The binder covers one face of a helix in RaiA, a ribosome-associated translation inhibitor from an Acidobacteriota bacterium, and reaches a nearby segment close to the target's N-terminus. The surface is largely acidic, with a small nonpolar patch among the carboxylates.

Target sequence: MTSGGGQPVRLNLTGRHVSISEELHALVEAQVERVDRIMKDSAVSARVVLDLEGGRHCVDVKVHAREDHILPGAAEAESWDASLHAAFDKVLHQAHTVKGKWESRNRRGAKAGAVPGKPPETATA

Starting minibinder, 64 residues: NRERRVLRELAESAKEATGIEYDPKYLRTLLRYVKEGRISPSYFARRFLGYNPKYIRYAVRQIQ

Predicted complex (target, then binder):
Amino acid sequence: MTSGGGQPVRLNLTGRHVSISEELHALVEAQVERVDRIMKDSAVSARVVLDLEGGRHCVDVKVHAREDHILPGAAEAESWDASLHAAFDKVLHQAHTVKGKWESRNRRGAKAGAVPGKPPETATA
Amino acid sequence: NRERRVLRELAESAKEATGIEYDPKYLRTLLRYVKEGRISPSYFARRFLGYNPKYIRYAVRQIQ
Repeated sequence: MTSGGGQPVRLNLTGRHVSISEELHALVEAQVERVDRIMKDSAVSARVVLDLEGGRHCVDVKVHAREDHILPGAAEAESWDASLHAAFDKVLHQAHTVKGKWESRNRRGAKAGAVPGKPPETATA
Repeated sequence: NRERRVLRELAESAKEATGIEYDPKYLRTLLRYVKEGRISPSYFARRFLGYNPKYIRYAVRQIQ
């Protein structure tokens, strides 16, 4: 369902010591698609800060998800492509974990009870 | 001419769907990414066009 206020993730992209070209903006958008693939409507907004100092391509990502979950990811590399990918990898690992918890809670909400033999830490990836 | 018209229509559709007035140059770059397979057409449609994938396939063919 579509509305003027929409459900698509809102992207806030800021550059520090770097101008954000259309190409750089599109690189970020491609990474946001990875988050959308996992979280769909559960991701509300993504704040991405890009900083270029001394050849370091620094990326800081915070994805705001439903129920006020914040999924941070930060990385730096020798190119924007590499640093963006690495920062979003960290976000995506957390997105998988949070999604697994929501799916487990939904099962438990329909029926009160824990599943015996629950994995010791994170659910399977 | 056709490319410019398509990008203007895309920007209008995106503004209608999202409330954001996107730069046509940025949208052209995104369409190129769609053409190159770096962004899926369905994601682009959902993200920017309110779930109208038919238009995106037409638009991709019009750029360059």

Binder helix 2, helix 3 and the loop between them face target E22, E23, E29, E33 and D36, along with the patch at A26, L27 and A30. Every complex described here is a computer model, so the outcomes are predictions rather than measurements. Each mutation is made in the binder and compared with the baseline, the best design so far.

## Mutant 1: Y43F

Y43, on binder helix 3, hydrogen bonds to target E29 and lies against E29, E33 and D36. With phenylalanine here, the design scores below the baseline. The ring rests on target V32, E33 and D36 but loses E29, suggesting that the hydroxyl's bond to that carboxylate matters.

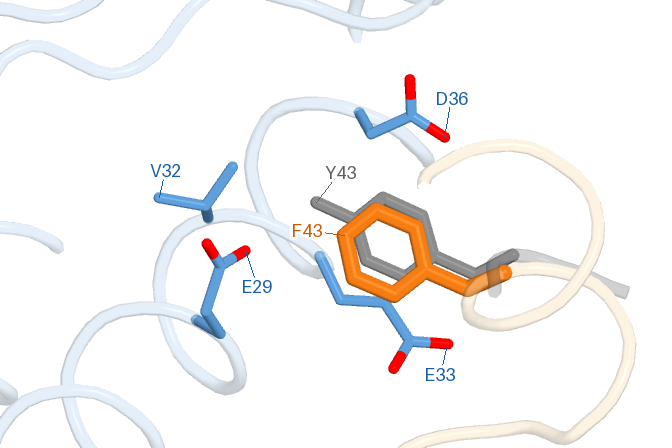
Y43F beside target E29, V32, E33 and D36, with the old side chain gray, the new one orange and target residues blue. Only one of the repeated predictions is pictured each time, with dashes for its possible hydrogen bonds; the description keeps to bonds found in a majority of the models.

## Mutant 2: I39R

Binder I39 sits in the connecting loop, against target E29 and A30. Arginine is predicted to diminish binding sharply, and the model finds no reliable placement for the binder. Although the charge suits the surface, this spot probably needs a compact nonpolar group over the alanine.

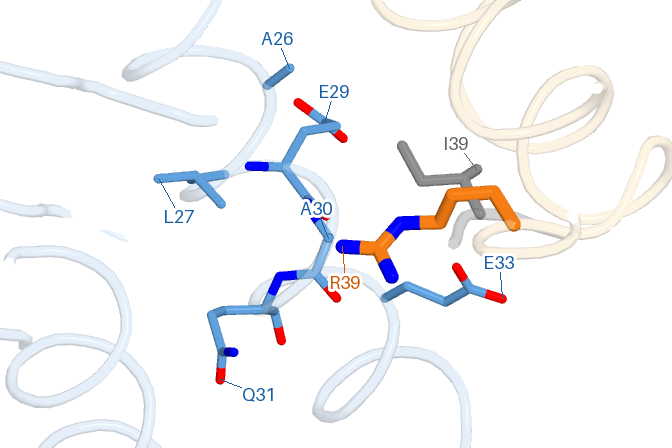
I39R laid onto the baseline pose, with target A26, L27, E29, A30, Q31 and E33.

## Mutant 3: T29R

On binder helix 2, T29 touches target E23 and A26. The arginine mutant comes out far behind in the prediction, with no dependable docking. A long side chain may simply not fit where the helices approach so closely.

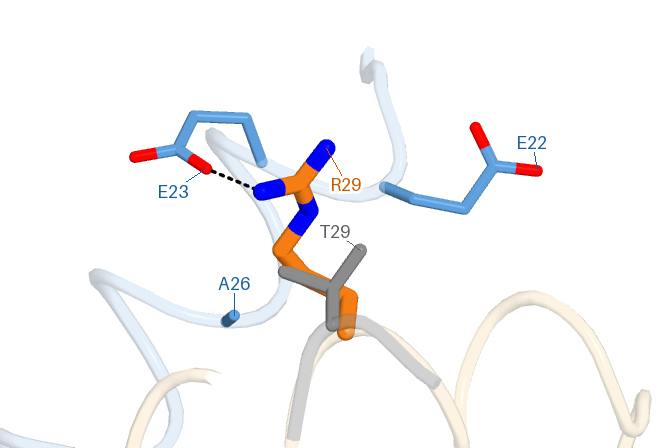
T29R with target E22, E23 and A26.

## Mutant 4: S42E

S42, on binder helix 3, has no lasting contact with the target. Changing it to glutamate leaves the prediction about level, and the serine stays. The glutamate also finds no steady partner, so its charge is presumably too distant to matter.

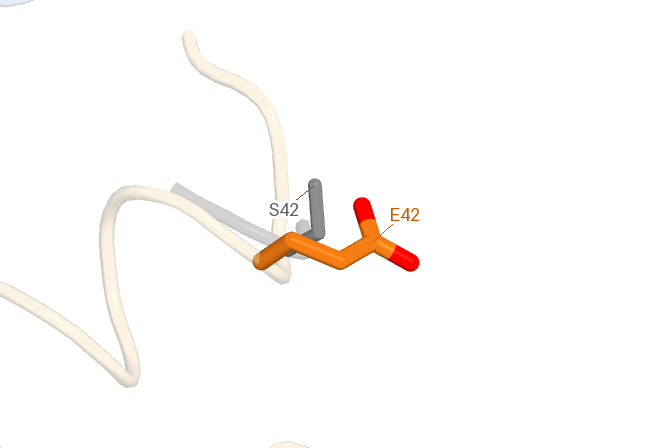
S42E, with no target residue close enough to draw.

## Mutant 5: Y43R

Here arginine replaces the binder tyrosine that bonds to target E29 and lies along E33 and D36. It scores far below the baseline, and the binder's position becomes uncertain. Arginine could in principle pair with these acids, but a flexible chain seems a poor substitute for the broad, rigid ring.

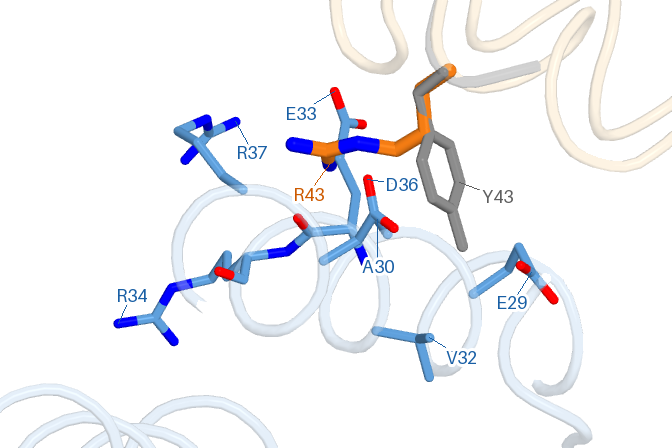
Y43R laid onto the baseline pose, with target E29, A30, V32, E33, R34, D36 and R37.

## Mutant 6: Y51R

Binder Y51 lies in the loop after helix 3 and makes no consistent target contact. Arginine is predicted to boost binding, and Y51R joins the baseline. R51 only grazes target G5, which does not explain the gain. Extra positive charge near an acidic target is one possibility.

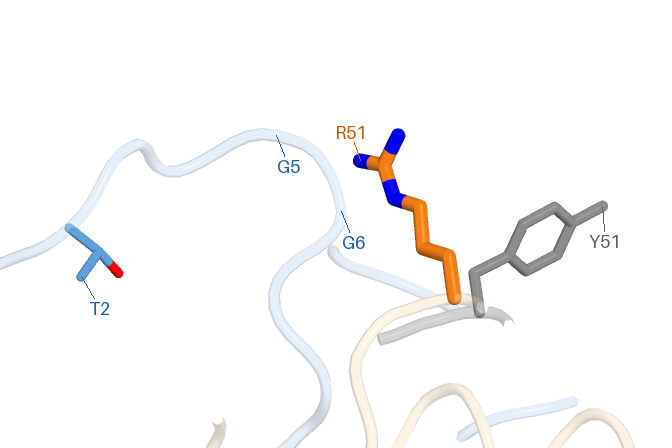
Y51R with target T2, G5 and G6.

## Mutant 7: Y43L

Leucine takes the place of binder Y43, removing both the bond to target E29 and the ring lying along the target helix. The mutant falls far behind in the prediction and has no trustworthy pose. Since phenylalanine costs less, aromatic shape probably matters beyond hydrophobicity alone.

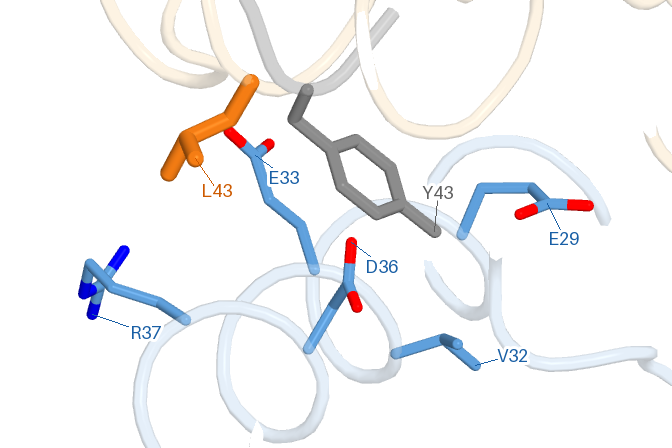
Y43L with target E29, V32, E33, D36 and R37.

## Mutant 8: R46E

R46, on binder helix 3, forms a salt bridge with target D36 and leans on P8. Reversing its charge is predicted to diminish binding. E46 keeps no steady contact, and the likely cost is the lost ion pair, perhaps with some repulsion from target D36.

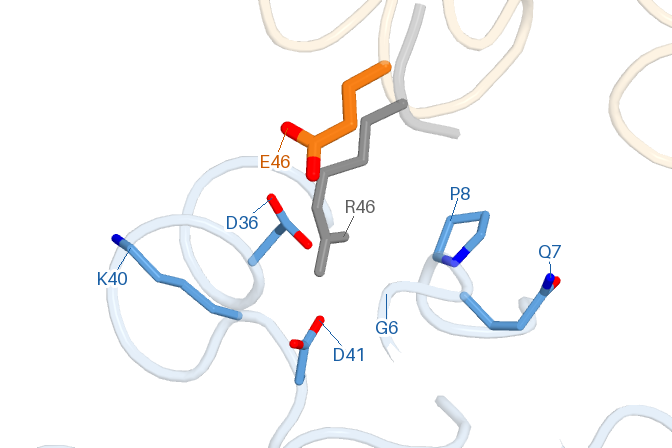
R46E with target G6, Q7, P8, D36, K40 and D41.

## Mutant 9: Y43R

Arginine again replaces binder Y43, the partner of target E29, this time with R51 present. The design scores far below the baseline, once more without a convincing pose. The added charge at binder position 51 apparently cannot make up for the missing tyrosine.

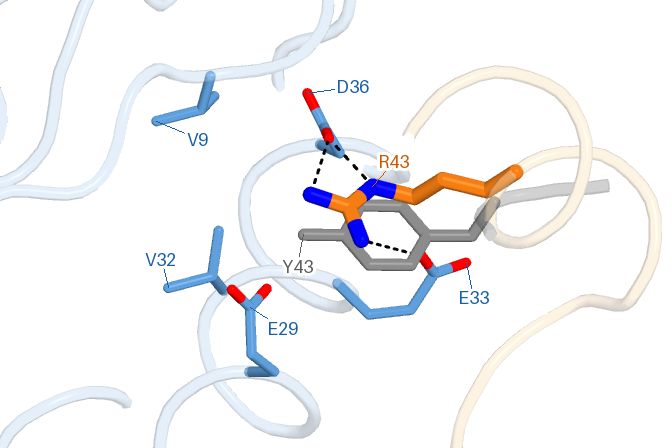
Y43R with target V9, E29, V32, E33 and D36.

## Mutant 10: I39V

Valine shortens binder I39, which touches target E29 and A30, by one carbon. Predicted binding is essentially unchanged, and the baseline keeps isoleucine. V39 lets go of target E29 but still covers A30. Set beside I39R, this suggests that nonpolar contact with the alanine is the main job here.

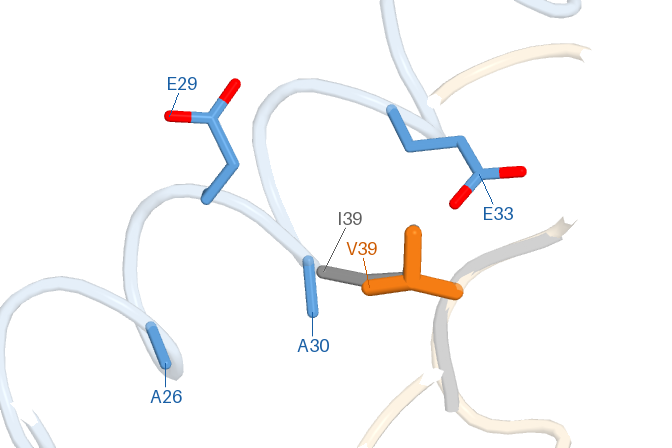
I39V with target A26, E29, A30 and E33.

## Mutant 11: F48K

F48, on binder helix 3, rests against target E29. Lysine here comes out far behind in the prediction. It only brushes E29 and forms no salt bridge. The ring probably supplies useful packing and may also brace the binder's own helices.

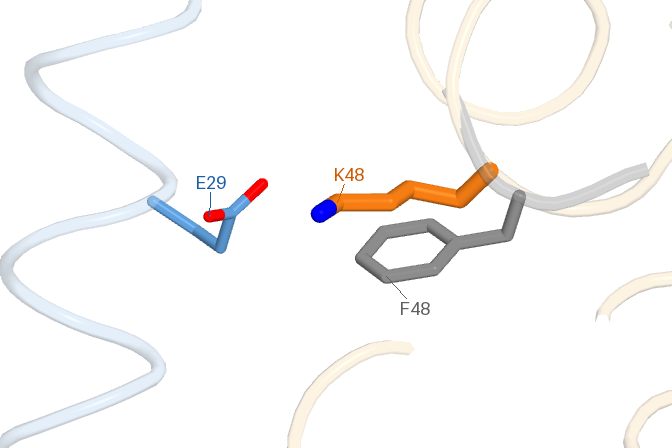
F48K with target E29.

## Mutant 12: Y33F

Y33, on binder helix 2, hydrogen bonds to target E23 and spreads over E23, A26, L27 and A30. Phenylalanine scores about even with the baseline and is not carried forward. It loses the bond and the A30 contact but stays on target E23, A26 and L27, so the ring appears to do most of the work.

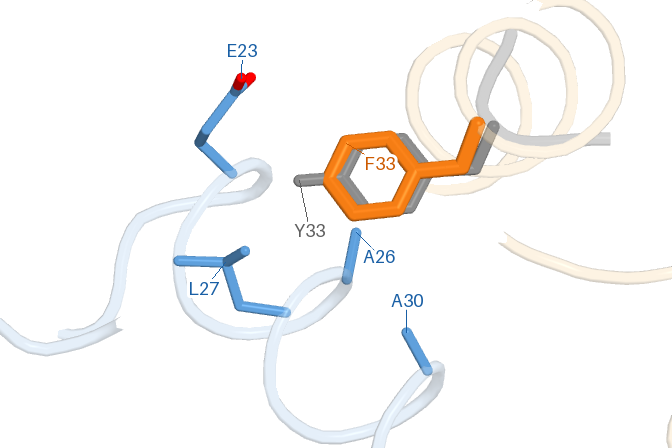
Y33F with target E23, A26, L27 and A30.

## Mutant 13: L30E

Binder L30 lies on helix 2, against target A26 and E29. Glutamate is predicted to diminish binding greatly, and no clear binding arrangement emerges. It would put a carboxylate in a sheltered spot beside target E29, probably adding repulsion to the cost of shedding water.

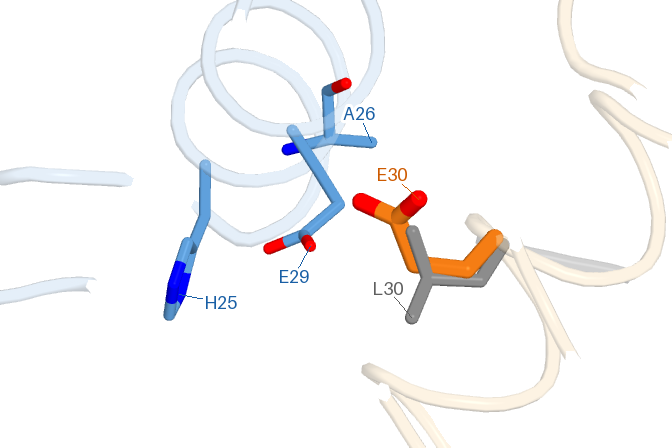
L30E laid onto the baseline pose, with target H25, A26 and E29.

## Mutant 14: R38M

R38, in the binder's connecting loop, makes only glancing contact with target E23, L27, A30 and E33. With methionine, the design scores far below the baseline. M38 still skims target A30 and E33, and such light contacts do not account for the drop. The arginine may attract the acidic surface from a distance or support the loop's shape.

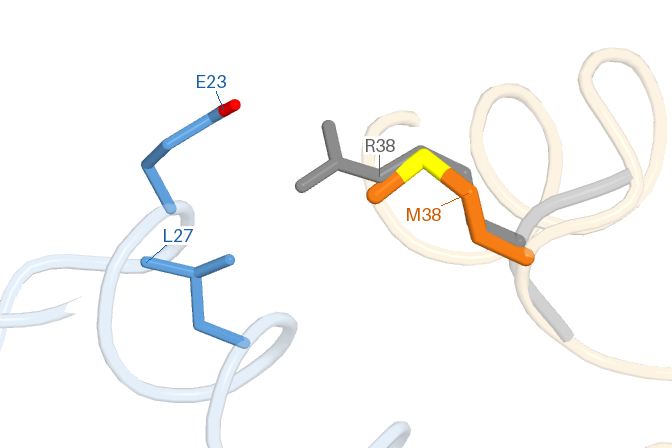
R38M with target E23 and L27.

## Mutant 15: Y26F

Y26, on binder helix 2, hydrogen bonds to target H25 and E29 and lies against E22, H25 and A26. The phenylalanine mutant comes out ahead in the prediction and becomes the baseline, keeping R51. F26 gives up the bonds and the A26 contact and settles against target E22, H25 and E29. Perhaps those bonds do not repay the cost of desolvating the hydroxyl, or the plain ring fits better.

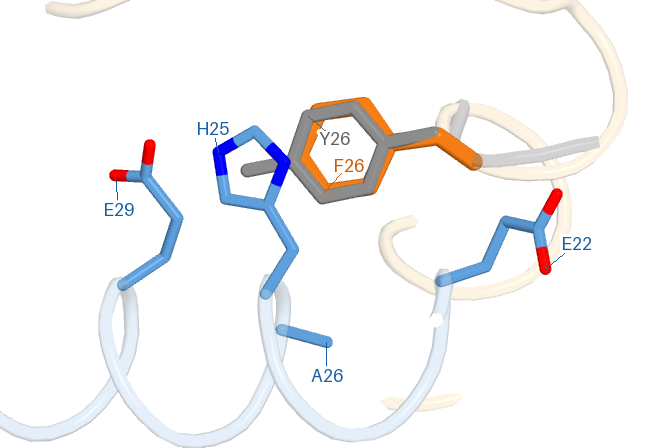
Y26F with target E22, H25, A26 and E29.

## Mutant 16: Y43F

With F26 and R51 in place, phenylalanine replaces binder Y43, which bonds to target E29 and touches E29, V32, E33 and D36. The mutation is predicted to diminish binding and is dropped. F43 keeps target V32, E33 and D36 but loses E29.

Elsewhere, binder T29 gains contact with target A26, binder R47 leans on target E29 and bonds to the V9 backbone, and binder R46 leaves target P8. These shifts apparently do not compensate for the lost hydroxyl.

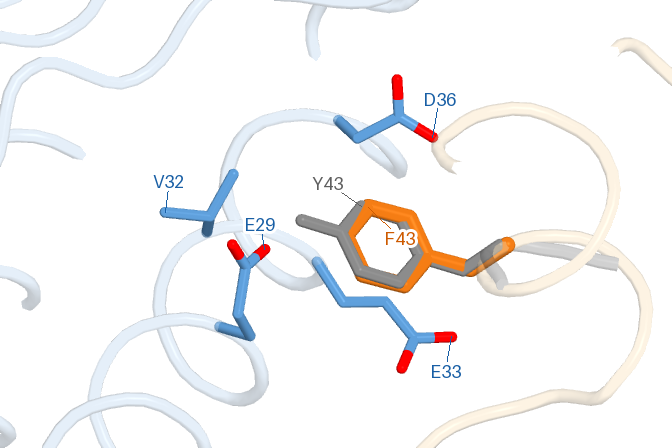
Y43F with target E29, V32, E33 and D36.

## What the predictions favor

The best design carries Y26F and Y51R. It scores above the starting binder, and its interface is modelled with confidence.

Final sequence: NRERRVLRELAESAKEATGIEYDPKFLRTLLRYVKEGRISPSYFARRFLGRNPKYIRYAVRQIQ

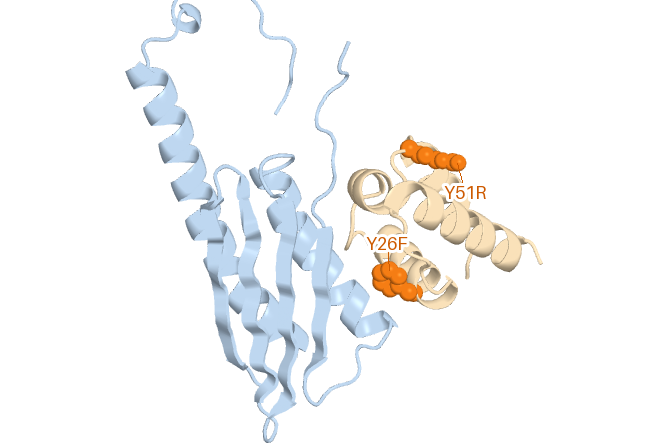
The final complex, with the target pale blue, the binder pale orange and the side chains that differ from the start as orange spheres.

For all its acidity, this target favors a close-fitting, uncharged center in the binder. That means a small T29, leucine at 30, isoleucine or valine at 39 and an aromatic ring at 33 around the target's A26, L27 and A30 patch, with F48 against target E29. Hydroxyls need judging site by site: binder position 43 prefers tyrosine bonded to target E29, position 33 accepts either ring, and position 26 prefers phenylalanine.

Positive charge is favored around the edges, at binder R38, at R51 and at R46, which pairs with target D36 and D41 in the final model. Binder R32 and R47 form salt bridges with target E23 and E29, and binder S40 hydrogen bonds to target E33, though none of these is tested by mutation.

The predictions argue against glutamate at binder positions 30 and 46, against leucine at 43, and against swapping the packing residues at 29, 39, 43 or 48 for long basic side chains, however close a target carboxylate lies.